Tuning a nanobody against a DUF2110 family protein

The target is a DUF2110 family protein from the TACK group, possibly a single domain of it.

Target sequence: MDDKLTDQEVRIIVSKCVRKDAAVLDEISEREKVILYADSLDDLRNLLSSSGVKIISEHPLVKGIVVSGEREKILRLILNDIVKEFDLVRSVRGVEHGGGERSC

Starting nanobody, numbered sequentially along the chain: QVQLVEYGGGSVQAGGYLRLSCVASGSNIRYYNVGWYRQAPGKERELVASIFGSIITRYADSVKGRFTISRDNAKNTVYLQMNSLKPEDTAVYYCAAKDVTSTEFTYWGQGTQVTVSS

This is the structural model for those sequences.
Amino acid sequence: MDDKLTDQEVRIIVSKCVRKDAAVLDEISEREKVILYADSLDDLRNLLSSSGVKIISEHPLVKGIVVSGEREKILRLILNDIVKEFDLVRSVRGVEHGGGERSC
Amino acid sequence: QVQLVEYGGGSVQAGGYLRLSCVASGSNIRYYNVGWYRQAPGKERELVASIFGSIITRYADSVKGRFTISRDNAKNTVYLQMNSLKPEDTAVYYCAAKDVTSTEFTYWGQGTQVTVSS
């Protein structure tokens, strides 16, 4: 059964994007990497452990984990209270490891 | 794996109130989206209320304004406050949970009976 995002859910997701831009909703895809930020890296790991998304890298100093996966799963993770902010991670000049141009 | 147990069911007169509790064990409830379902005899099970995260709540139209879902992560518990009860609220009430990325509720309690007499 299709679950469309409600207006409330859209507002929550946009509020967690660093740049507060609703266009981010269209840019989340399986081809894109997303960094998820939390207050507790341990909680974020536990949330992700059963989520079905791929963990690409962990960034402990900023309490972020870079993930990739189905758009619906990413959006549902962002809606959870453990995730405080997120940003899209874009490759910069051919190498994509632990960094990239942030588009949010 | 999270396990769920419902408490707080019982019999009450119309206009009364009850508070149901769903106590989770085996995992932290904050890793899950949680809902309350009910099933009356001869009827299909229906979603009554859900809470995703701490503030994303949804209610069936038949209970809006009367029922309130909430969660207390410190007690690993989700509540359903049921006010202004009507005989048509009579049902077995089930707590259900799902991983936040899942589309289906997969963890279910055993249910608790609520009976509202006129």

Every structure and effect here is computed rather than measured, with each outcome resting on how a model rates the predicted interface.

The first step makes three swaps in the nanobody: R to G at position 30 and Y to F at 31, both in CDR1, and R to N at 58 in CDR2. The variant is far less likely to bind, by the model, which cannot place it reliably. In the parent, R30 and R58 form salt bridges with the target's D43 and E9, and Y31 hydrogen bonds to its D43 and N46. The swaps remove both charges and the tyrosine hydroxyl together, so none can be singled out.

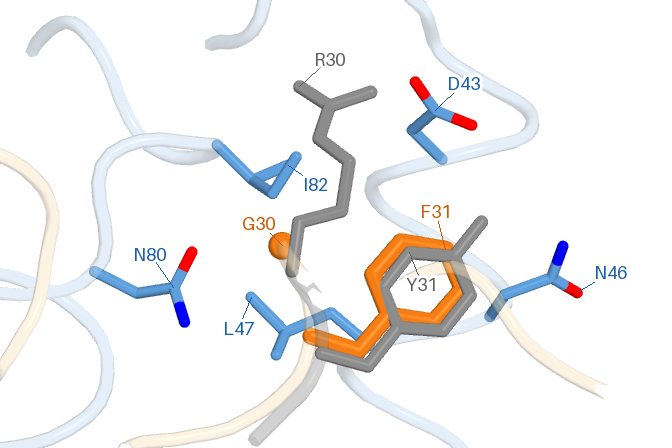
Y to F at 31 and R to G at 30 near the target's D43, N46 and I82, with old side chains in gray, new ones in orange and target residues in blue. Each close-up shows one of several predicted models, with close polar atoms joined by dashes; the text counts only contacts that most of the models share.

Next comes R to W at position 30 alone. This is predicted to diminish binding sharply, and no dependable complex emerges. Besides pairing with the target's D43, the arginine lies against its I82 and makes a backbone hydrogen bond to its N80. Tryptophan offers plenty of nonpolar surface, but a rigid, uncharged ring is probably a poor substitute beside an aspartate.

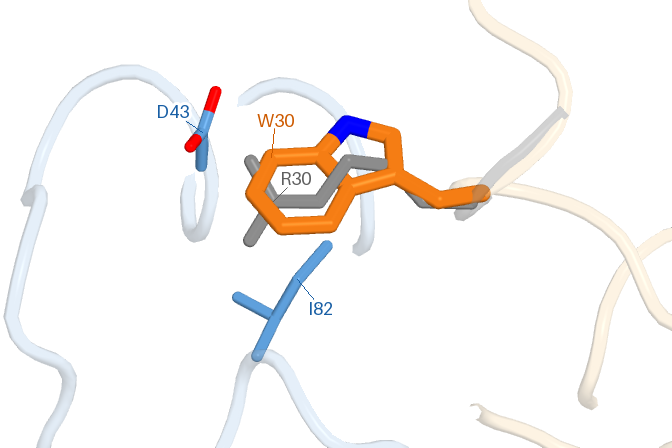
R to W at 30, with the target's D43 and I82.

At the same position, R to K is expected to enhance affinity, and this design becomes the parent. Lysine keeps the salt bridge, the backbone bond and the contact with the target's I82. It has the same positive charge on a flexible chain, and the unchanged contacts do not reveal why the model prefers it.

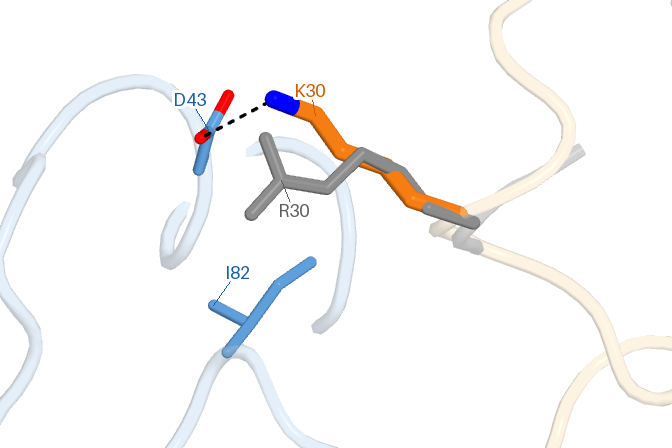
R to K at 30, with the target's D43 and I82.

The following step combines I to V at position 55 in CDR2 with K to R at 98 and T to R at 103 in CDR3. Predicted binding is about the same, so the parent stays. R103 gains a salt bridge with the target's E72, while neither residue at 98 makes a lasting contact. The shorter V55 keeps a backbone bond to the target's Q8 but no longer reaches its I12, and the nanobody's T101 loses a backbone bond to the target's R76. Gains and losses may cancel.

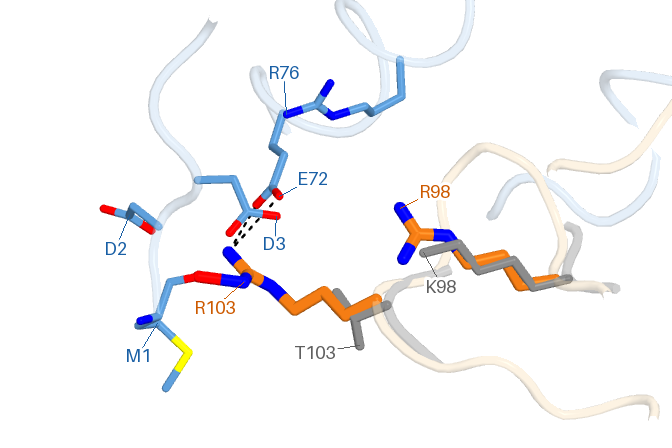
T to R at 103 and K to R at 98, with the target's M1, E72 and R76.

Swapping Y to L at position 31 gives a much poorer predicted binder, with no trustworthy docking. The parent's tyrosine rests against the target's D43, N46 and I82 and hydrogen bonds to the first two. Leucine has neither the broad ring nor the hydroxyl, and this partly polar patch may need both.

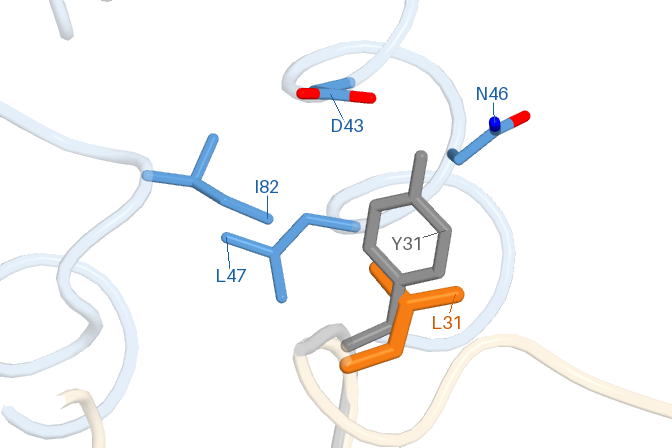
Y to L at 31, with the target's D43, N46, L47 and I82.

In CDR3, T to S at position 101 is computed to be strongly unfavorable. Threonine hydrogen bonds to the backbone of the target's S51 and nestles among its S51, K73 and L77. Serine bonds to the backbone of S50 instead, and loses both the L77 contact and the backbone bond to R76. The missing methyl group plausibly fills space and holds the hydroxyl in position.

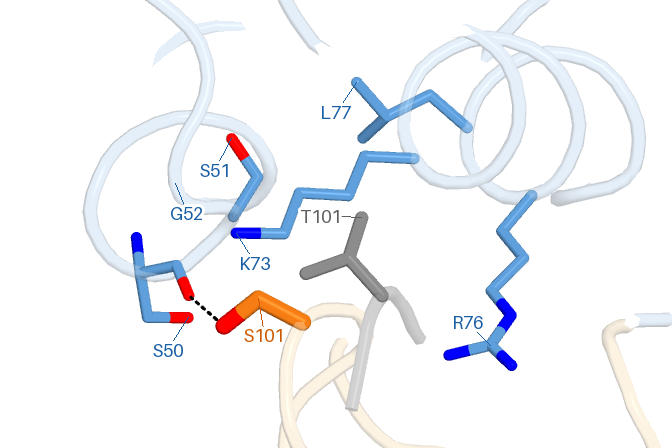
T to S at 101, with the target's S50, S51, K73, R76 and L77.

Pairing I to S at position 55 with F to Y at 105 in CDR3 leaves expected affinity essentially unchanged, and neither swap is kept. Serine only grazes the target's Q8, giving up isoleucine's backbone bond there and its contact with I12. Neither aromatic residue at 105 engages the target consistently. As with the earlier valine, this suggests that position 55 is forgiving.

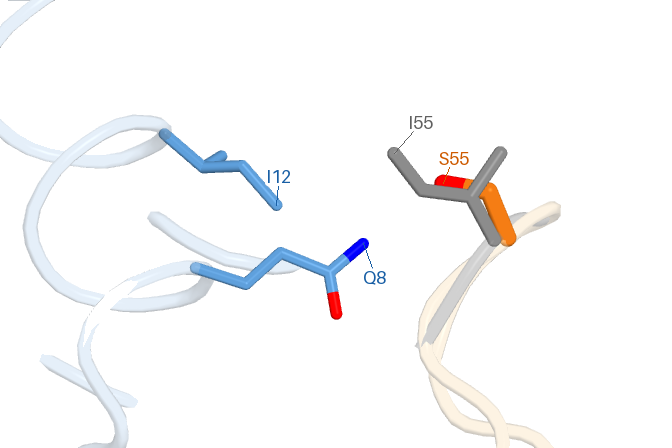
I to S at 55, with the target's Q8 and I12.

Then K to L at position 98 is predicted to diminish binding greatly. The contacts do not explain it, since neither side chain holds on to the target. A long, positively charged residue here might support the shape of CDR3, which would fit the earlier tolerance of arginine, but that is conjecture.

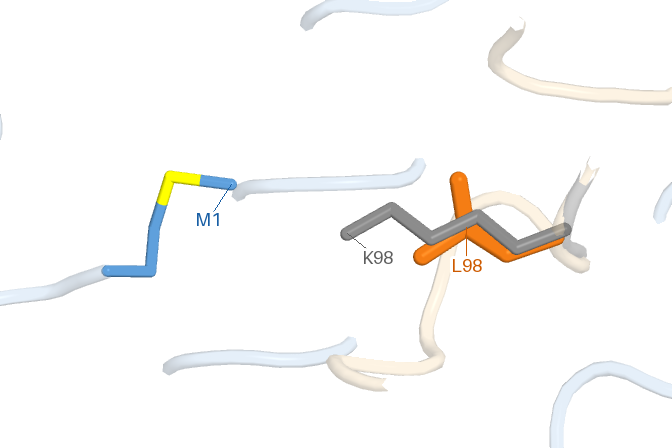
K to L at 98, with the target's M1.

The next step puts together I to E at position 56 in CDR2 and V to I at 100 in CDR3. By the model, this design is much less likely to bind. I56 sits against the target's hydrophobic I12 and L79, whereas glutamate leaves both and brings a negative charge close to its E9. I100 retains valine's contacts with the target's L47 and N80 and adds R76 and L77, though the nanobody's T101 loses its backbone bond to R76. Charge repulsion is the obvious suspect, but crowding at 100 cannot be excluded.

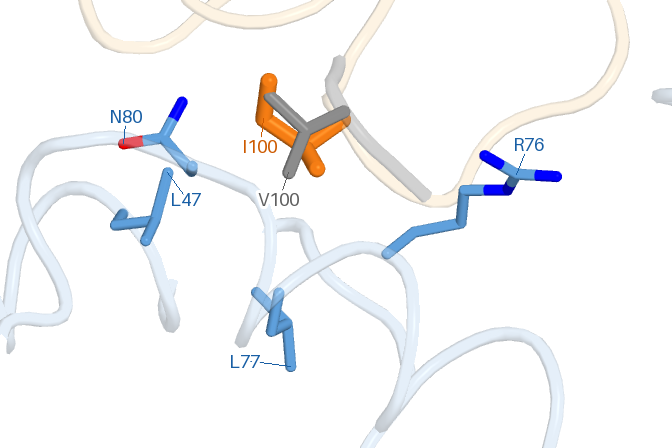
V to I at 100, with the target's L47, R76, L77 and N80.

Back in CDR1, K to H at position 30 is expected to reduce affinity substantially. Histidine still touches the target's I82, but the salt bridge to D43 and the backbone bond to N80 disappear, as does the distant bond between the nanobody's T101 and the target's R76. Histidine is shorter and mostly uncharged at neutral pH. Together with the tryptophan result, this points to a need for both reach and positive charge.

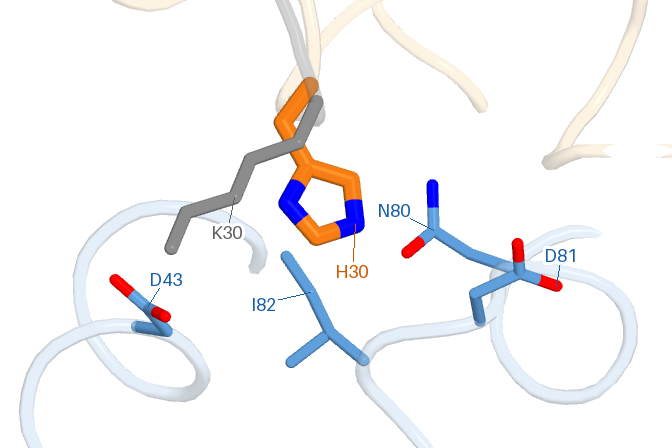
K to H at 30, with the target's D43, N80, D81 and I82.

With K to R at position 30 and Y to N at 31, the nanobody is a far poorer predicted binder, and its placement becomes uncertain. Arginine merely restores the starting residue, which paired well with the target's D43, so asparagine is the likelier cause. It can form hydrogen bonds, but is probably too short to reproduce tyrosine's bonds to the target's D43 and N46 while also covering I82.

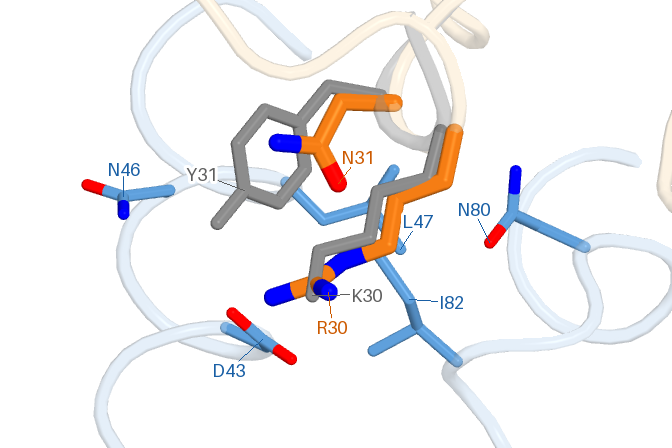
Y to N at 31 and K to R at 30, laid onto the parent's pose, with the target's D43, N46 and I82.

Another step couples Y to F at position 31 with S to P at 54 in CDR2. The pair is computed to be highly unfavorable, and the model settles on no convincing arrangement. Phenylalanine lacks the hydroxyl that serves the target's D43 and N46. S54 hydrogen bonds to the target's D81 through both backbone and side chain, whereas proline has no amide hydrogen or hydroxyl to offer. Either loss could be responsible.

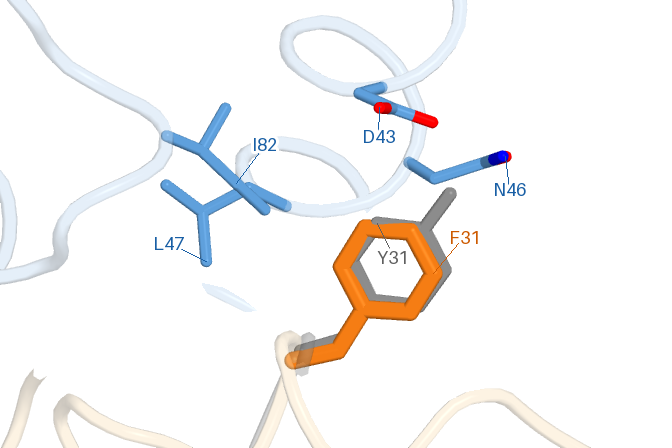
Y to F at 31, with the target's D43, N46, L47 and I82.

Combining F to I at position 52 in CDR2 with K to R at 98 is predicted to boost binding, and both swaps pass into the new parent. F52 has no persistent contact, but I52 lies against the target's L79, joining the nanobody's I56 on that hydrophobic spot. R98 just brushes the target's M1. The added nonpolar contact is an appealing explanation, although the isoleucine is never tested alone.

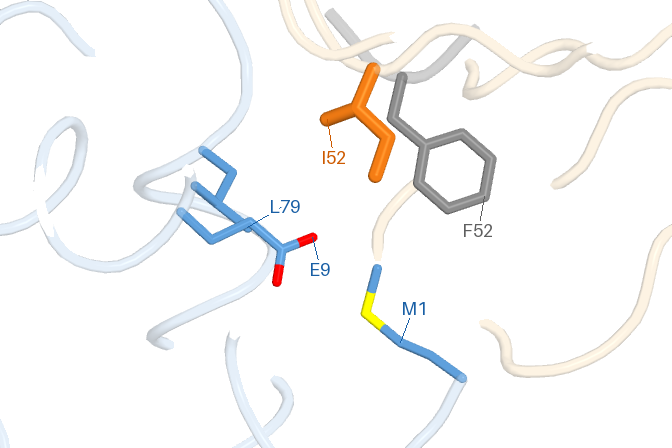
F to I at 52, with the target's M1, E9 and L79.

Against this parent, T to Q at position 101 is expected to reduce affinity by a wide margin. Like serine, glutamine shifts its hydrogen bond to the backbone of the target's S50 and loses L77 and R76. Elsewhere, the nanobody's L47 and R58 pick up contacts at the target's N terminus, while its I55 loses the bond to the target's Q8. With both a smaller and a longer polar residue faring badly, threonine's compact, branched shape seems to matter.

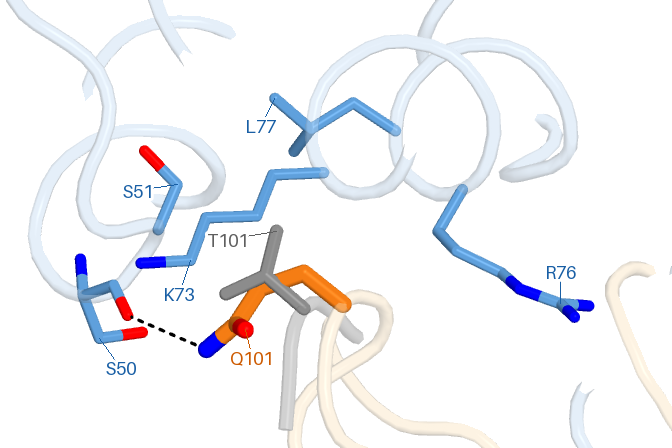
T to Q at 101, with the target's S50, S51, K73, R76 and L77.

Next door, S to N at position 102 is computed to be roughly neutral and is not carried forward. Serine makes a backbone hydrogen bond to the target's R76, and asparagine makes no regular contact. That bond apparently contributes little.

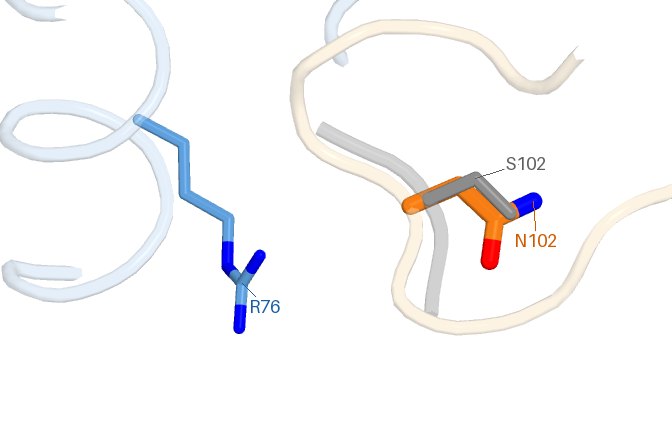
S to N at 102, with the target's R76.

A triple swap follows: K to I at position 30, Y to Q at 31 and I to F at 56. The result is far less likely to bind, by the model, and has no credible pose. Isoleucine cannot form a salt bridge with the target's D43, glutamine lacks the ring that covers its L47 and I82, and phenylalanine adds bulk near its E9, I12 and L79. The CDR1 swaps echo earlier losses, so little can be concluded about F56.

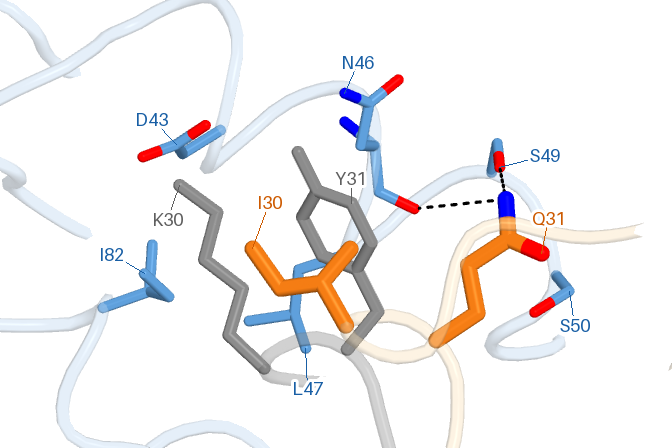
Y to Q at 31 and K to I at 30, with the target's D43, N46, L47 and I82.

The next step joins N to D at position 33 and V to A at 34, both in CDR1, with T to R at 103. This gives a better predicted binder, and all three swaps are kept. Positions 33 and 34 have no stable target contact before or after. T103 only skims the target's M1 and R76, while R103 forms a salt bridge with its E72, at the cost of sitting near the positive R76. The nanobody's T101 again loses its backbone bond to R76. The same salt bridge appeared earlier with no net gain, so indirect effects from 33 and 34 may share the credit.

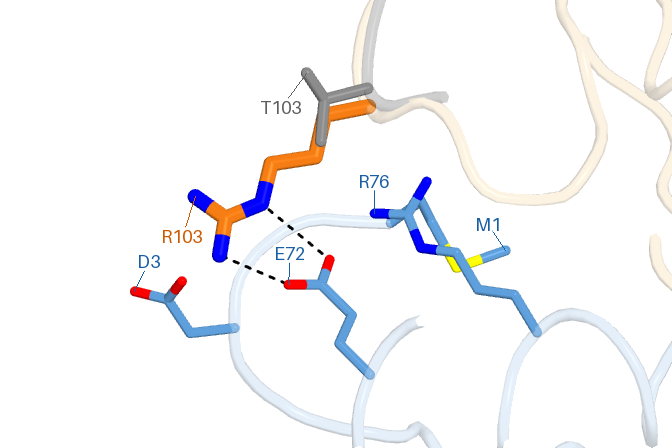
T to R at 103, with the target's M1, D3, E72 and R76.

That design is the best overall and a far better predicted binder than the start, with a confidently modelled interface. It carries K30, D33, A34, I52, R98 and R103.

Final sequence: QVQLVEYGGGSVQAGGYLRLSCVASGSNIKYYDAGWYRQAPGKERELVASIIGSIITRYADSVKGRFTISRDNAKNTVYLQMNSLKPEDTAVYYCAARDVTSREFTYWGQGTQVTVSS

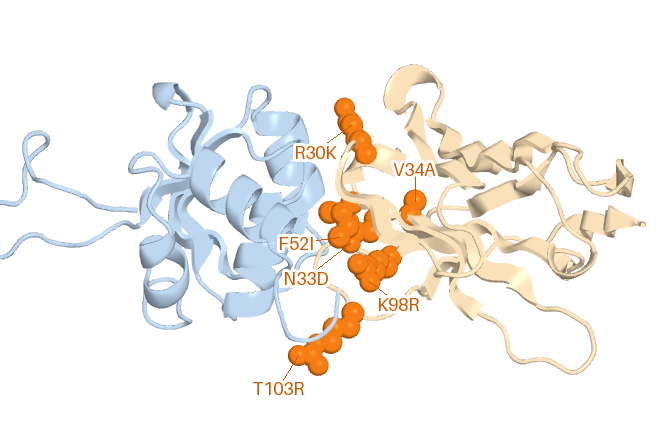
The final complex, with the target in pale blue, the nanobody in pale orange and side chains that differ from the start as orange spheres.

For this target, the predictions favor a long, positive side chain at nanobody position 30, ideally lysine, to pair with the target's D43. Beside it they favor tyrosine at 31, whose hydroxyl and ring serve the target's D43, N46 and I82. In CDR3 they favor threonine at 101, fitted between the target's S51, K73 and L77, and lysine or arginine at 98, for reasons the contacts leave unclear.

With less certainty, since the evidence comes from combined swaps, they favor isoleucines at 52 and 56 against the target's L79, serine at 54 for its D81, valine at 100 against its L47 and L77, and arginine at 103 for its E72. Positions 55, 102 and 105 appear to allow some variation. The changes to avoid, by the model, are removing the charge at 30 or 98, replacing Y31, resizing T101, and probably placing an acidic residue at 56 next to the target's E9.